Editing a nanobody against a ComEA family protein

Target sequence: MRKRLRVLLACFALSGLVQADALVNINSASRQQLESVKGIGPKKAQAIIEYRQKHGKFKSVDELDKVAGFGKKGVEQLRARLTVEDPAGVPPAPSAIHGCYSC

Starting nanobody sequence: QVQLVESGGGLVQAGGSLRLSCAASGSDIHDYTMGWYRQAPGKQRELVAAITSDGEIYYADSVKGRFTLSRDNAKNTVYLQMNSLKPEDTAVYYCNVTDSRRYWGQGTQVTVSS

Predicted structure:
């Protein structure tokens, strides 16, 4: 019983979701991460997930205009907060394992 | 290919100011969103300020009232005036140009000492 309560408290400690202006990848984001973006509510978040499940990964943020509830103006406003691929600013350490295959 | 030339980073005391510049060049710069993002160690890259091709400007809540983004369309250049700097603003600042793809600068370090 007490160990389950500690696990619940540790889940609260994962408030890393507080980074409100983080660039969100619409191809990999959870529903909850999508809902954290200003202008994306529960219905829009679900629509994004359903679209990528049916049609595959988004090739650009602009493809959102094909998703129910998104218009051209809304997509333009979201472009600064969304991406379809993570930035290449990851430190070399993880890439060194992947990029050097037997150096 | 789009090239981005960033300048203006450095070390500054808390309460101080810096001005960042980003000039974009390339044959395919037409209807772009330009702006600044920042990344501190252990954090995700986050929006600081961006301007759309039609001139709408978006700021992160953490920088509103302290930072001002401006654009010189003739030079394809954006400027970020950073005032009232705090230690929490310490990060690598990346210029970004977005059209169908995202283009990133190499980044410039901003360090705010207390």
């Amino acid at each position: 019983m007490r160990k389950r309560l500690r696990v619940l408290l540790a889940c609260f400690a994962l408030s890393g979701l507080v980074q409100a202006d983080a660039l969100v990848n619409i191809n990999s984001a959870s529903r909850q991460q999508l809902e954290s973006v200003k202008g994306i509510g529960p219905k829009k978040a679900q629509a994004i997930i359903e679209y990528r499940q049916k049609h595959g990964k988004f090739k650009s943020v602009d493809e959102l205009d094909k998703v129910a509830g998104f218009g051209k103006k809304g997509v333009e406003q979201l472009r600064a907060r969304l991406t379809v691929e993570d930035p290449a600013g990851v430190p070399p350490a993880p890439s060194a394992i992947h990029g050097c295959y037997s150096c | 290919q789009v090239q981005l030339v960033e300048s203006g980073g450095g070390l500054v005391q808390a309460g101080g100011s810096l001005r960042l510049s980003c000039a974009a060049s390339g044959s395919d710069i037409h209807d772009y969103t330009m702006g600044w993002y920042r990344q501190a160690p252990g954090k995700q890259r986050e929006l600081v300020a961006a301007i759309t091709s039609d001139g709408e400007i978006y700021y992160a809540d953490s920088v509103k009232g302290r930072f001002t983004l401006s654009r010189d369309n003739a030079k394809n250049t954006v400027y970020l005036q950073m005032n009232s700097l705090k230690p929490e603003d310490t990060a690598v600042y990346y210029c970004n140009v977005t059209d169908s793809r995202r283009y990133w600068g190499q980044g410039t370090q901003v360090t705010v000492s207390s």

The target is a ComEA family DNA-binding protein from Pseudomonadota, possibly just one domain of it. The binder is a 114-residue nanobody, numbered sequentially along its chain rather than by an antibody scheme. All structures and outcomes here come from computation, not measurement.

The site combines a loop around target Gln19 to Leu23 with a helical stretch from Lys73 to Arg81 and the loop after it. The nanobody's framework lies along the first loop, where its Arg45 and Leu47 pair backbone to backbone with target Leu23 and Asp21. Of the binding loops, CDR2 faces target Lys73 and Gln77, while CDR3 meets Arg79, Leu82 and Thr83. Each candidate is made from the best design so far, the parent sequence, and compared with it.

1. The first edit is S100Y, in CDR3, where the serine only grazes target Lys59 and Ser60. It seems that S100Y, placed in the parent sequence, is strongly unfavorable to predicted binding. The candidate has no reliable pose, so its contacts cannot be read. A bulky aromatic ring may be hard to accommodate at this edge of the interface.

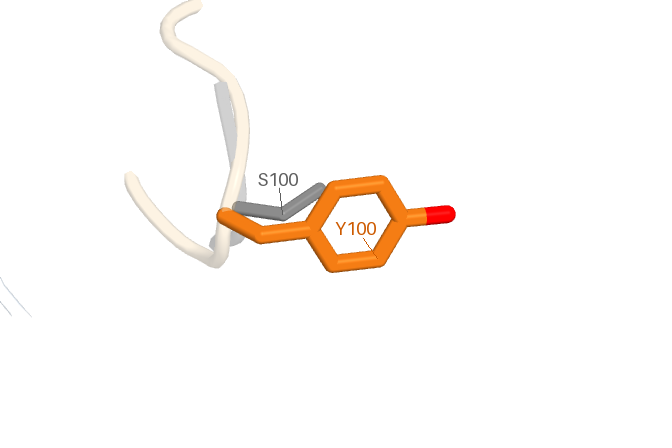
S100Y laid onto the parent's pose, with no target residue near enough to draw; close-ups show the old side chain in gray, the new one in orange and target residues in blue. Dashes in these pictures mark polar contacts in a single prediction; the description keeps to bonds found in a majority of the models.

2. T98S removes a methyl group from a CDR3 threonine that rests against target Arg79. The T98S variant is predicted to bind the target better, and it becomes the parent sequence. Ser98 keeps that packing, the neighboring Asp99 gains a backbone hydrogen bond to Arg79, and the nanobody's Asp54 is no longer close to the like-charged target Glu76. The smaller side chain probably lets the loop settle more comfortably.

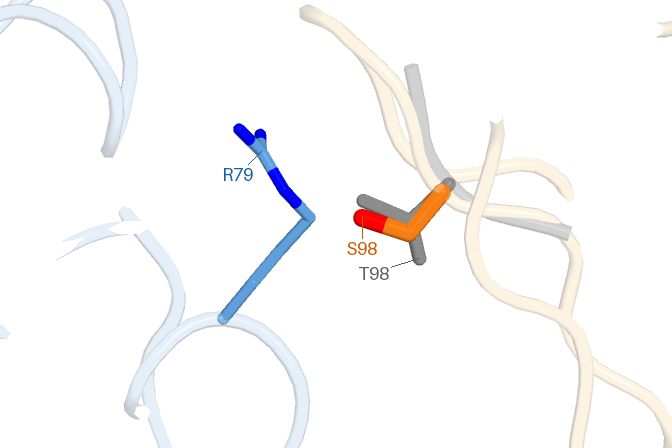
T98S beside target Arg79.

3. E56R reverses the charge of a CDR2 glutamate that lightly brushes target Gln77. For modelled binding, E56R is very harmful, and no dependable pose emerges. Repulsion is a plausible cause, since the edit brings a long, positive side chain into the loop facing target Lys73.

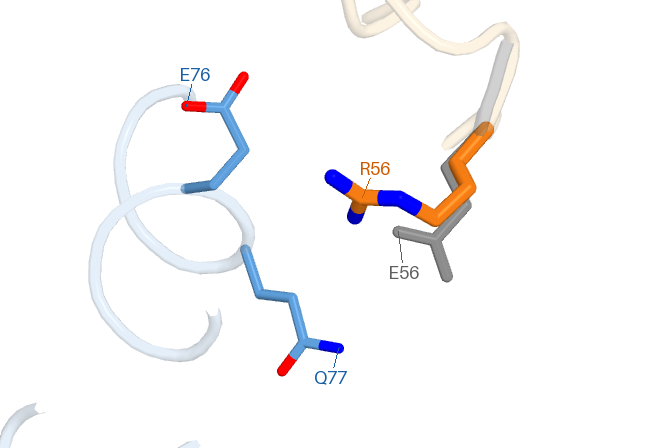
E56R laid onto the parent's pose, with target Glu76 and Gln77.

4. S98N puts an amide in place of the serine packed against target Arg79. In the parent sequence, this edit appears strongly unfavorable to predicted binding. The candidate cannot be placed with confidence. Since serine also outperforms threonine here, the likeliest reading is that position 98 has little room to spare.

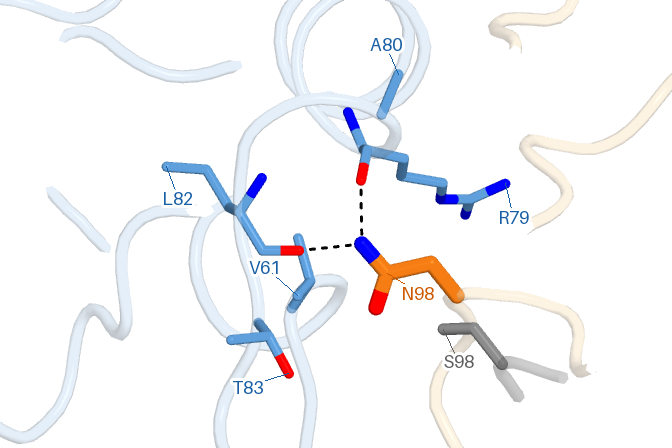
S98N with target Val61, Arg79, Ala80, Leu82 and Thr83.

5. Y58D replaces a CDR2 tyrosine that lies against target Gln77. The Y58D variant is expected to bind better, and the edit is carried forward alongside T98S. Asp58 forms salt bridges with target Lys38 and Arg81. A carboxylate seems to suit this positive patch better than a neutral ring, even at the cost of the packing on Gln77.

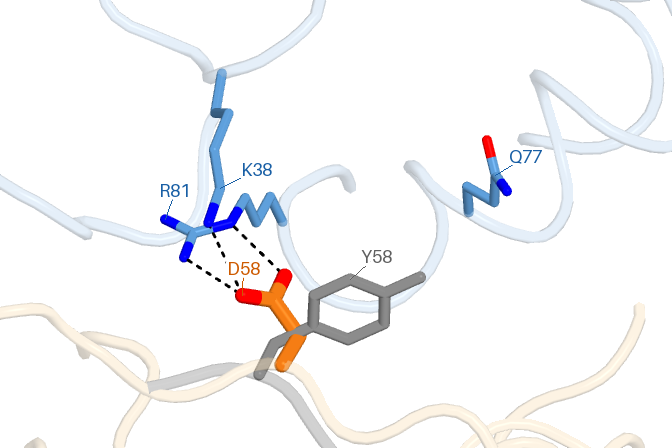
Y58D with target Lys38, Gln77 and Arg81.

6. This candidate pairs T52G with E56D in CDR2, where Thr52 just reaches target Glu76 and Glu56 just reaches Lys73. For predicted binding, the pair is harmful. Neither new residue holds a steady contact with the target. Glycine may loosen the loop, and aspartate has a shorter reach, but this candidate cannot separate the two effects.

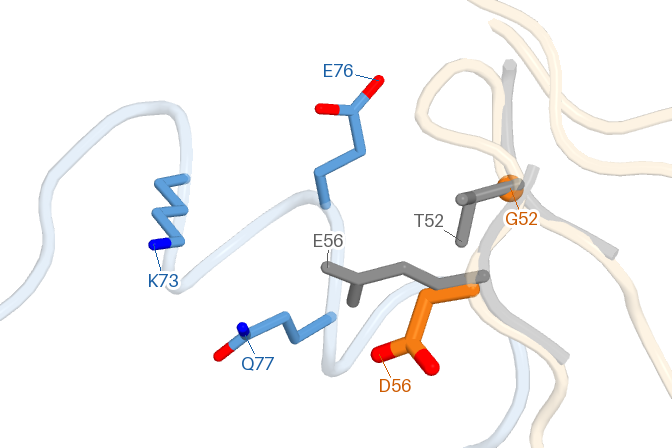
T52G and E56D with target Lys73, Glu76 and Gln77.

7. Y59N changes a CDR2 tyrosine in marginal contact with target Lys38 and Arg81. It seems that Y59N is inconsequential for predicted binding, so the parent sequence stays. Asn59 skims the same residues, suggesting that the ring contributes little to the interface.

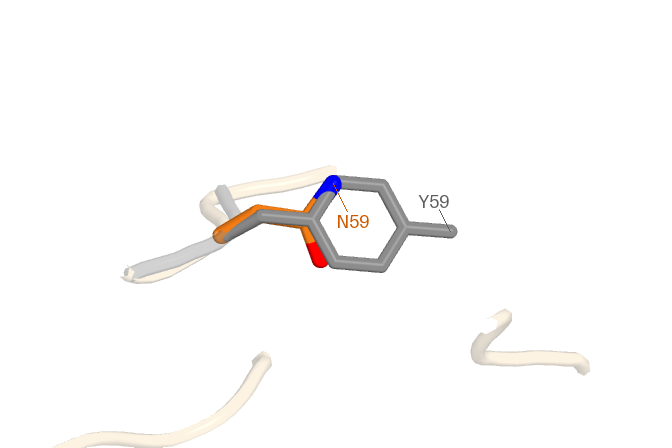
Y59N, with no target residue near enough to draw.

8. T33S trims a CDR1 threonine that makes light contact with target Glu76 and Arg79. The T33S variant binds much worse in the prediction. Ser33 still grazes Arg79 but no longer Glu76, a change too small to explain the drop. Threonine's branched side chain may help shape the loop, and the same swap that helps at position 98 clearly does not transfer here.

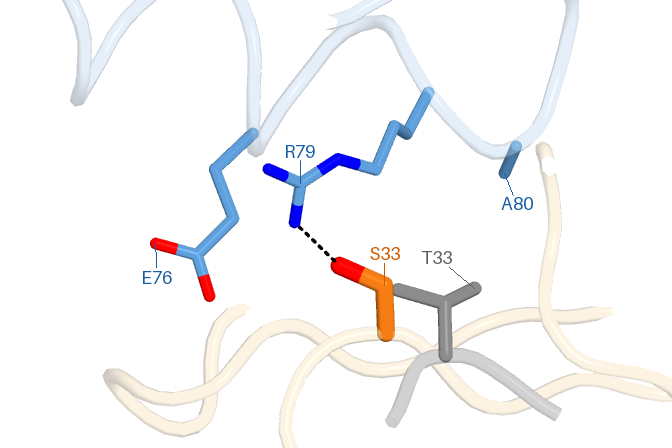
T33S with target Glu76, Arg79 and Ala80.

9. D99I and R102T arrive together in CDR3. Asp99 hydrogen-bonds through its backbone to target Arg79, while Arg102 packs against target Leu23 and hydrogen-bonds to the backbone of Arg79 and Leu82. For computed binding, the combination is very harmful. Ile99 only skims target Asp62 and Arg79, and Thr102 has no lasting contact. The pose shifts: framework Tyr37 gains packing on Leu23, but Arg45 and Trp104 leave target Pro87, and Leu47 leaves Ala80. Losing these CDR3 anchors probably unsettles the wider interface, though neither edit can be blamed alone.

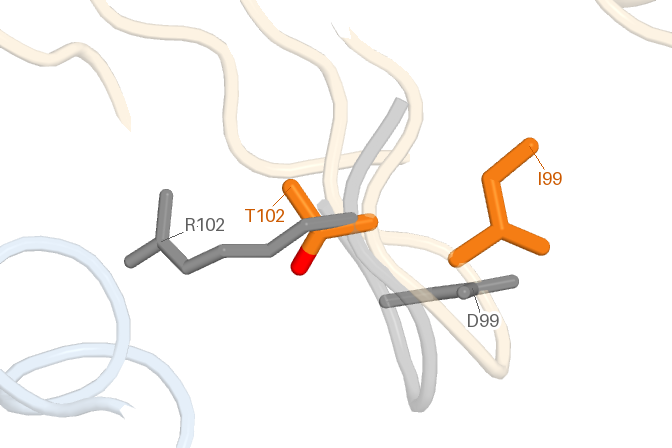
D99I and R102T, with the parent laid onto the new pose and no target residue near enough to draw.

10. T52Y and D58Q alter CDR2, where Thr52 grazes target Glu76 and Asp58 forms salt bridges with Lys38 and Arg81. Placed in the parent sequence, they look strongly unfavorable to predicted binding. Yet Tyr52 packs against Glu76, Gln77 and Ala80 and hydrogen-bonds to the backbone of the latter two, while Gln58 hydrogen-bonds to Arg81 and the Gln77 backbone. These new contacts may fail to repay the lost charge pairing, or the ring may crowd the helix.

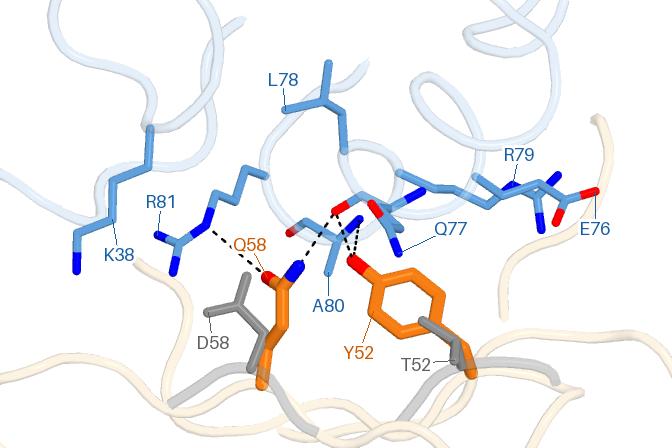
T52Y and D58Q with target Lys38 and Glu76 through Arg81.

11. E56T and D99P change a CDR2 glutamate at the fringe of target Lys73 and the CDR3 aspartate whose backbone bonds to Arg79. This variant is predicted to bind far worse. Thr56 brushes Gln77, and Pro99 packs against Arg79 without the hydrogen bond. In a shifted pose, the nanobody's Tyr37 meets Leu23 and its Thr52 and Ser53 meet Glu76, but Arg102 loses its bonds to the target backbone and Arg45 leaves Pro87. Proline restricts the backbone and has no amide hydrogen, so it may distort CDR3, although E56T could contribute too.

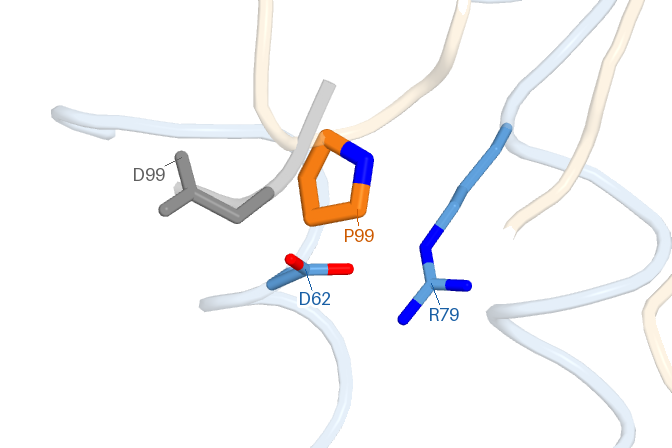
D99P with target Asp62 and Arg79.

12. M34T changes a CDR1 residue with no steady target contact, and D54E lengthens the CDR2 aspartate that forms a salt bridge with target Lys73. For predicted binding, the pair is beneficial, and both edits join the parent sequence. Thr34 also stays off the target, and Glu54 keeps the salt bridge. The contacts do not explain the gain, which might come from glutamate's longer reach or from an internal adjustment around position 34.

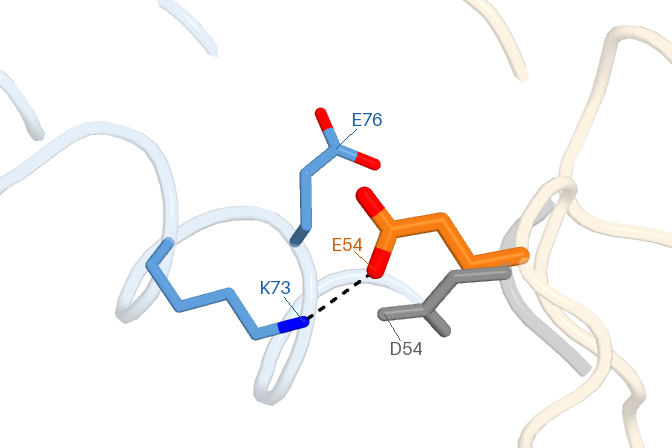
D54E with target Lys73 and Glu76.

13. D58T and D99I replace two aspartates. In the current parent sequence, Asp58 forms a salt bridge with target Arg81, and the Asp99 backbone bonds to Arg79. Together, the edits seem unfavorable to modelled binding. Thr58 barely reaches Arg81, and Ile99 has no stable contact. Either loss could account for the decline.

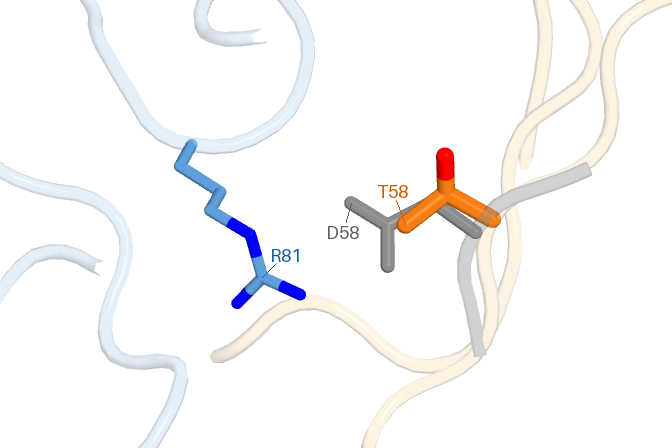
D58T beside target Arg81.

14. R102Y swaps the CDR3 arginine that packs against target Leu23 and bonds to the backbone of Arg79 and Leu82. The R102Y variant is expected to bind worse. Tyr102 keeps those hydrogen bonds but packs against Val61 and Thr83 instead of Leu23, while the nanobody's Thr33 gains packing on Arg79. The bonds alone are apparently not enough, and arginine's charge or its flexible fit against Leu23 may matter as well.

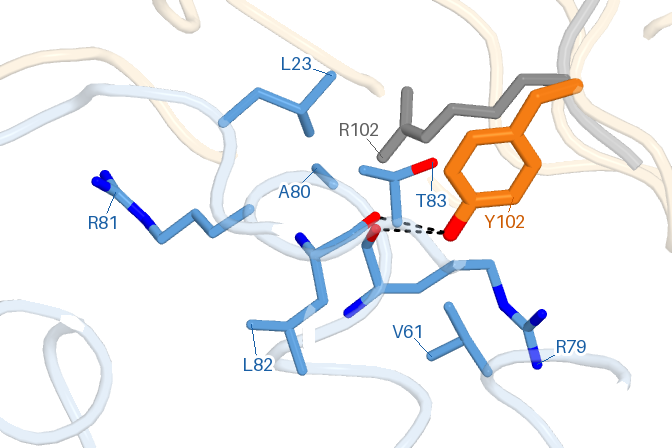
R102Y with target Leu23, Val61 and Arg79 through Thr83.

15. E56D now appears alone, shortening a CDR2 glutamate that lightly touches target Gln77. For predicted binding, it is inconsequential, and it is not kept. Asp56 gains a hydrogen bond to Gln77 with no evident benefit. Either acid seems acceptable here, which points toward T52G as the trouble in candidate 6, although the parent sequence has since changed.

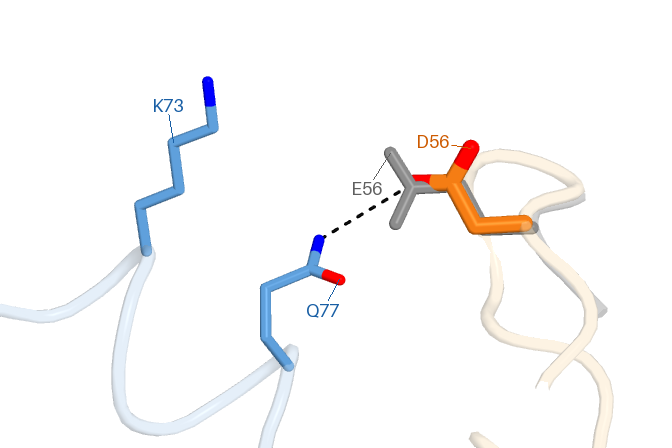
E56D with target Lys73 and Gln77.

16. S100Q lengthens the CDR3 serine that skims target Ser60 and Asp62. It seems that S100Q makes little difference to computed binding, and the parent sequence stands. Gln100 skims the same residues, while the salt bridge between the nanobody's Glu54 and target Lys73 disappears. Position 100 apparently accepts a flexible polar chain more readily than a tyrosine ring, and that distant salt bridge may not be essential.

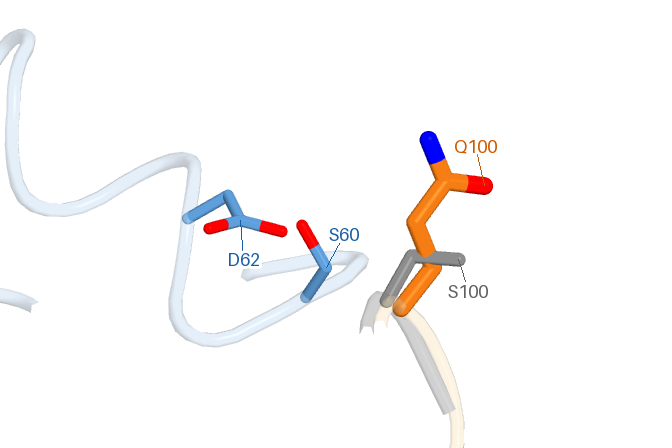
S100Q with target Ser60 and Asp62.

17. D58Y restores the original CDR2 tyrosine in place of the aspartate paired with target Arg81. The D58Y variant is predicted to bind worse. Tyr58 loses the salt bridge and only brushes Gln77. This single edit mirrors candidate 5 in a later parent sequence, supporting the idea that negative charge is what helps here.

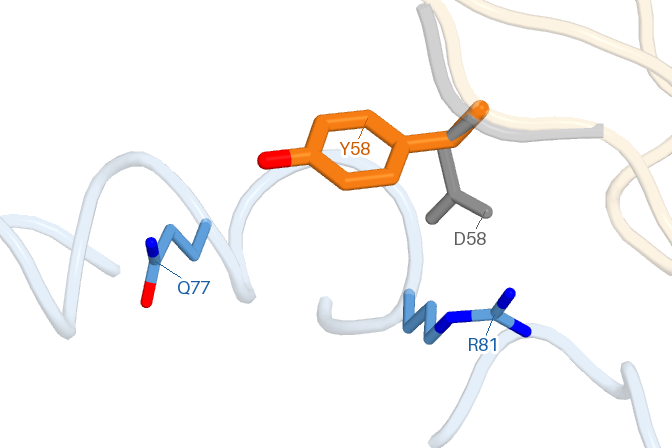
D58Y with target Gln77 and Arg81.

The best design overall is candidate 12, which carries M34T, D54E, Y58D and T98S. It is predicted to bind far better than the starting nanobody, and its interface is modelled with confidence.

Final sequence: QVQLVESGGGLVQAGGSLRLSCAASGSDIHDYTTGWYRQAPGKQRELVAAITSEGEIDYADSVKGRFTLSRDNAKNTVYLQMNSLKPEDTAVYYCNVSDSRRYWGQGTQVTVSS

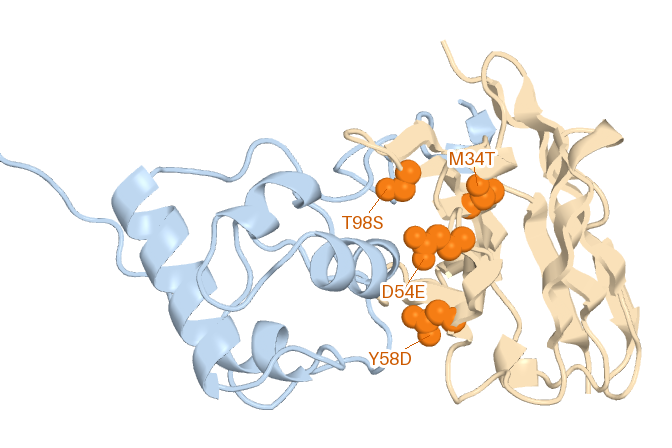
The whole final complex, with the target in pale blue, the nanobody in pale orange and the side chains that differ from the start as orange spheres.

So what does this target want? In the predictions, the nanobody's framework provides the base. Lys43 through Leu47 run along target Gln19 to Leu23, Tyr37 bonds to the backbone of target Ala80, and Trp104 packs against target Leu23 and Pro87. These positions are never edited, so their side-chain preferences remain untested.

Toward the target's positive residues, the predictions favor acids. The clearest case is Asp58 opposite target Arg81. The final design also pairs Glu54 with target Lys73, though that edit's benefit cannot be separated from M34T, and framework Asp61 with target Lys38. In CDR3, they favor a small serine at 98 against target Arg79, retaining Asp99 with its backbone bond, and an arginine at 102 that both packs against target Leu23 and bonds to the target backbone.

The predictions argue against arginine at nanobody position 56, asparagine at 98, tyrosine at 58, 100 or 102, and serine in place of Thr33. Replacing Thr52 or Asp99 also fares poorly, although only in paired edits. There is more freedom for asparagine at 59, aspartate at 56 and glutamine at 100. Across these candidates, matched charge and a close fit tend to do more for predicted binding than added bulk or extra contacts.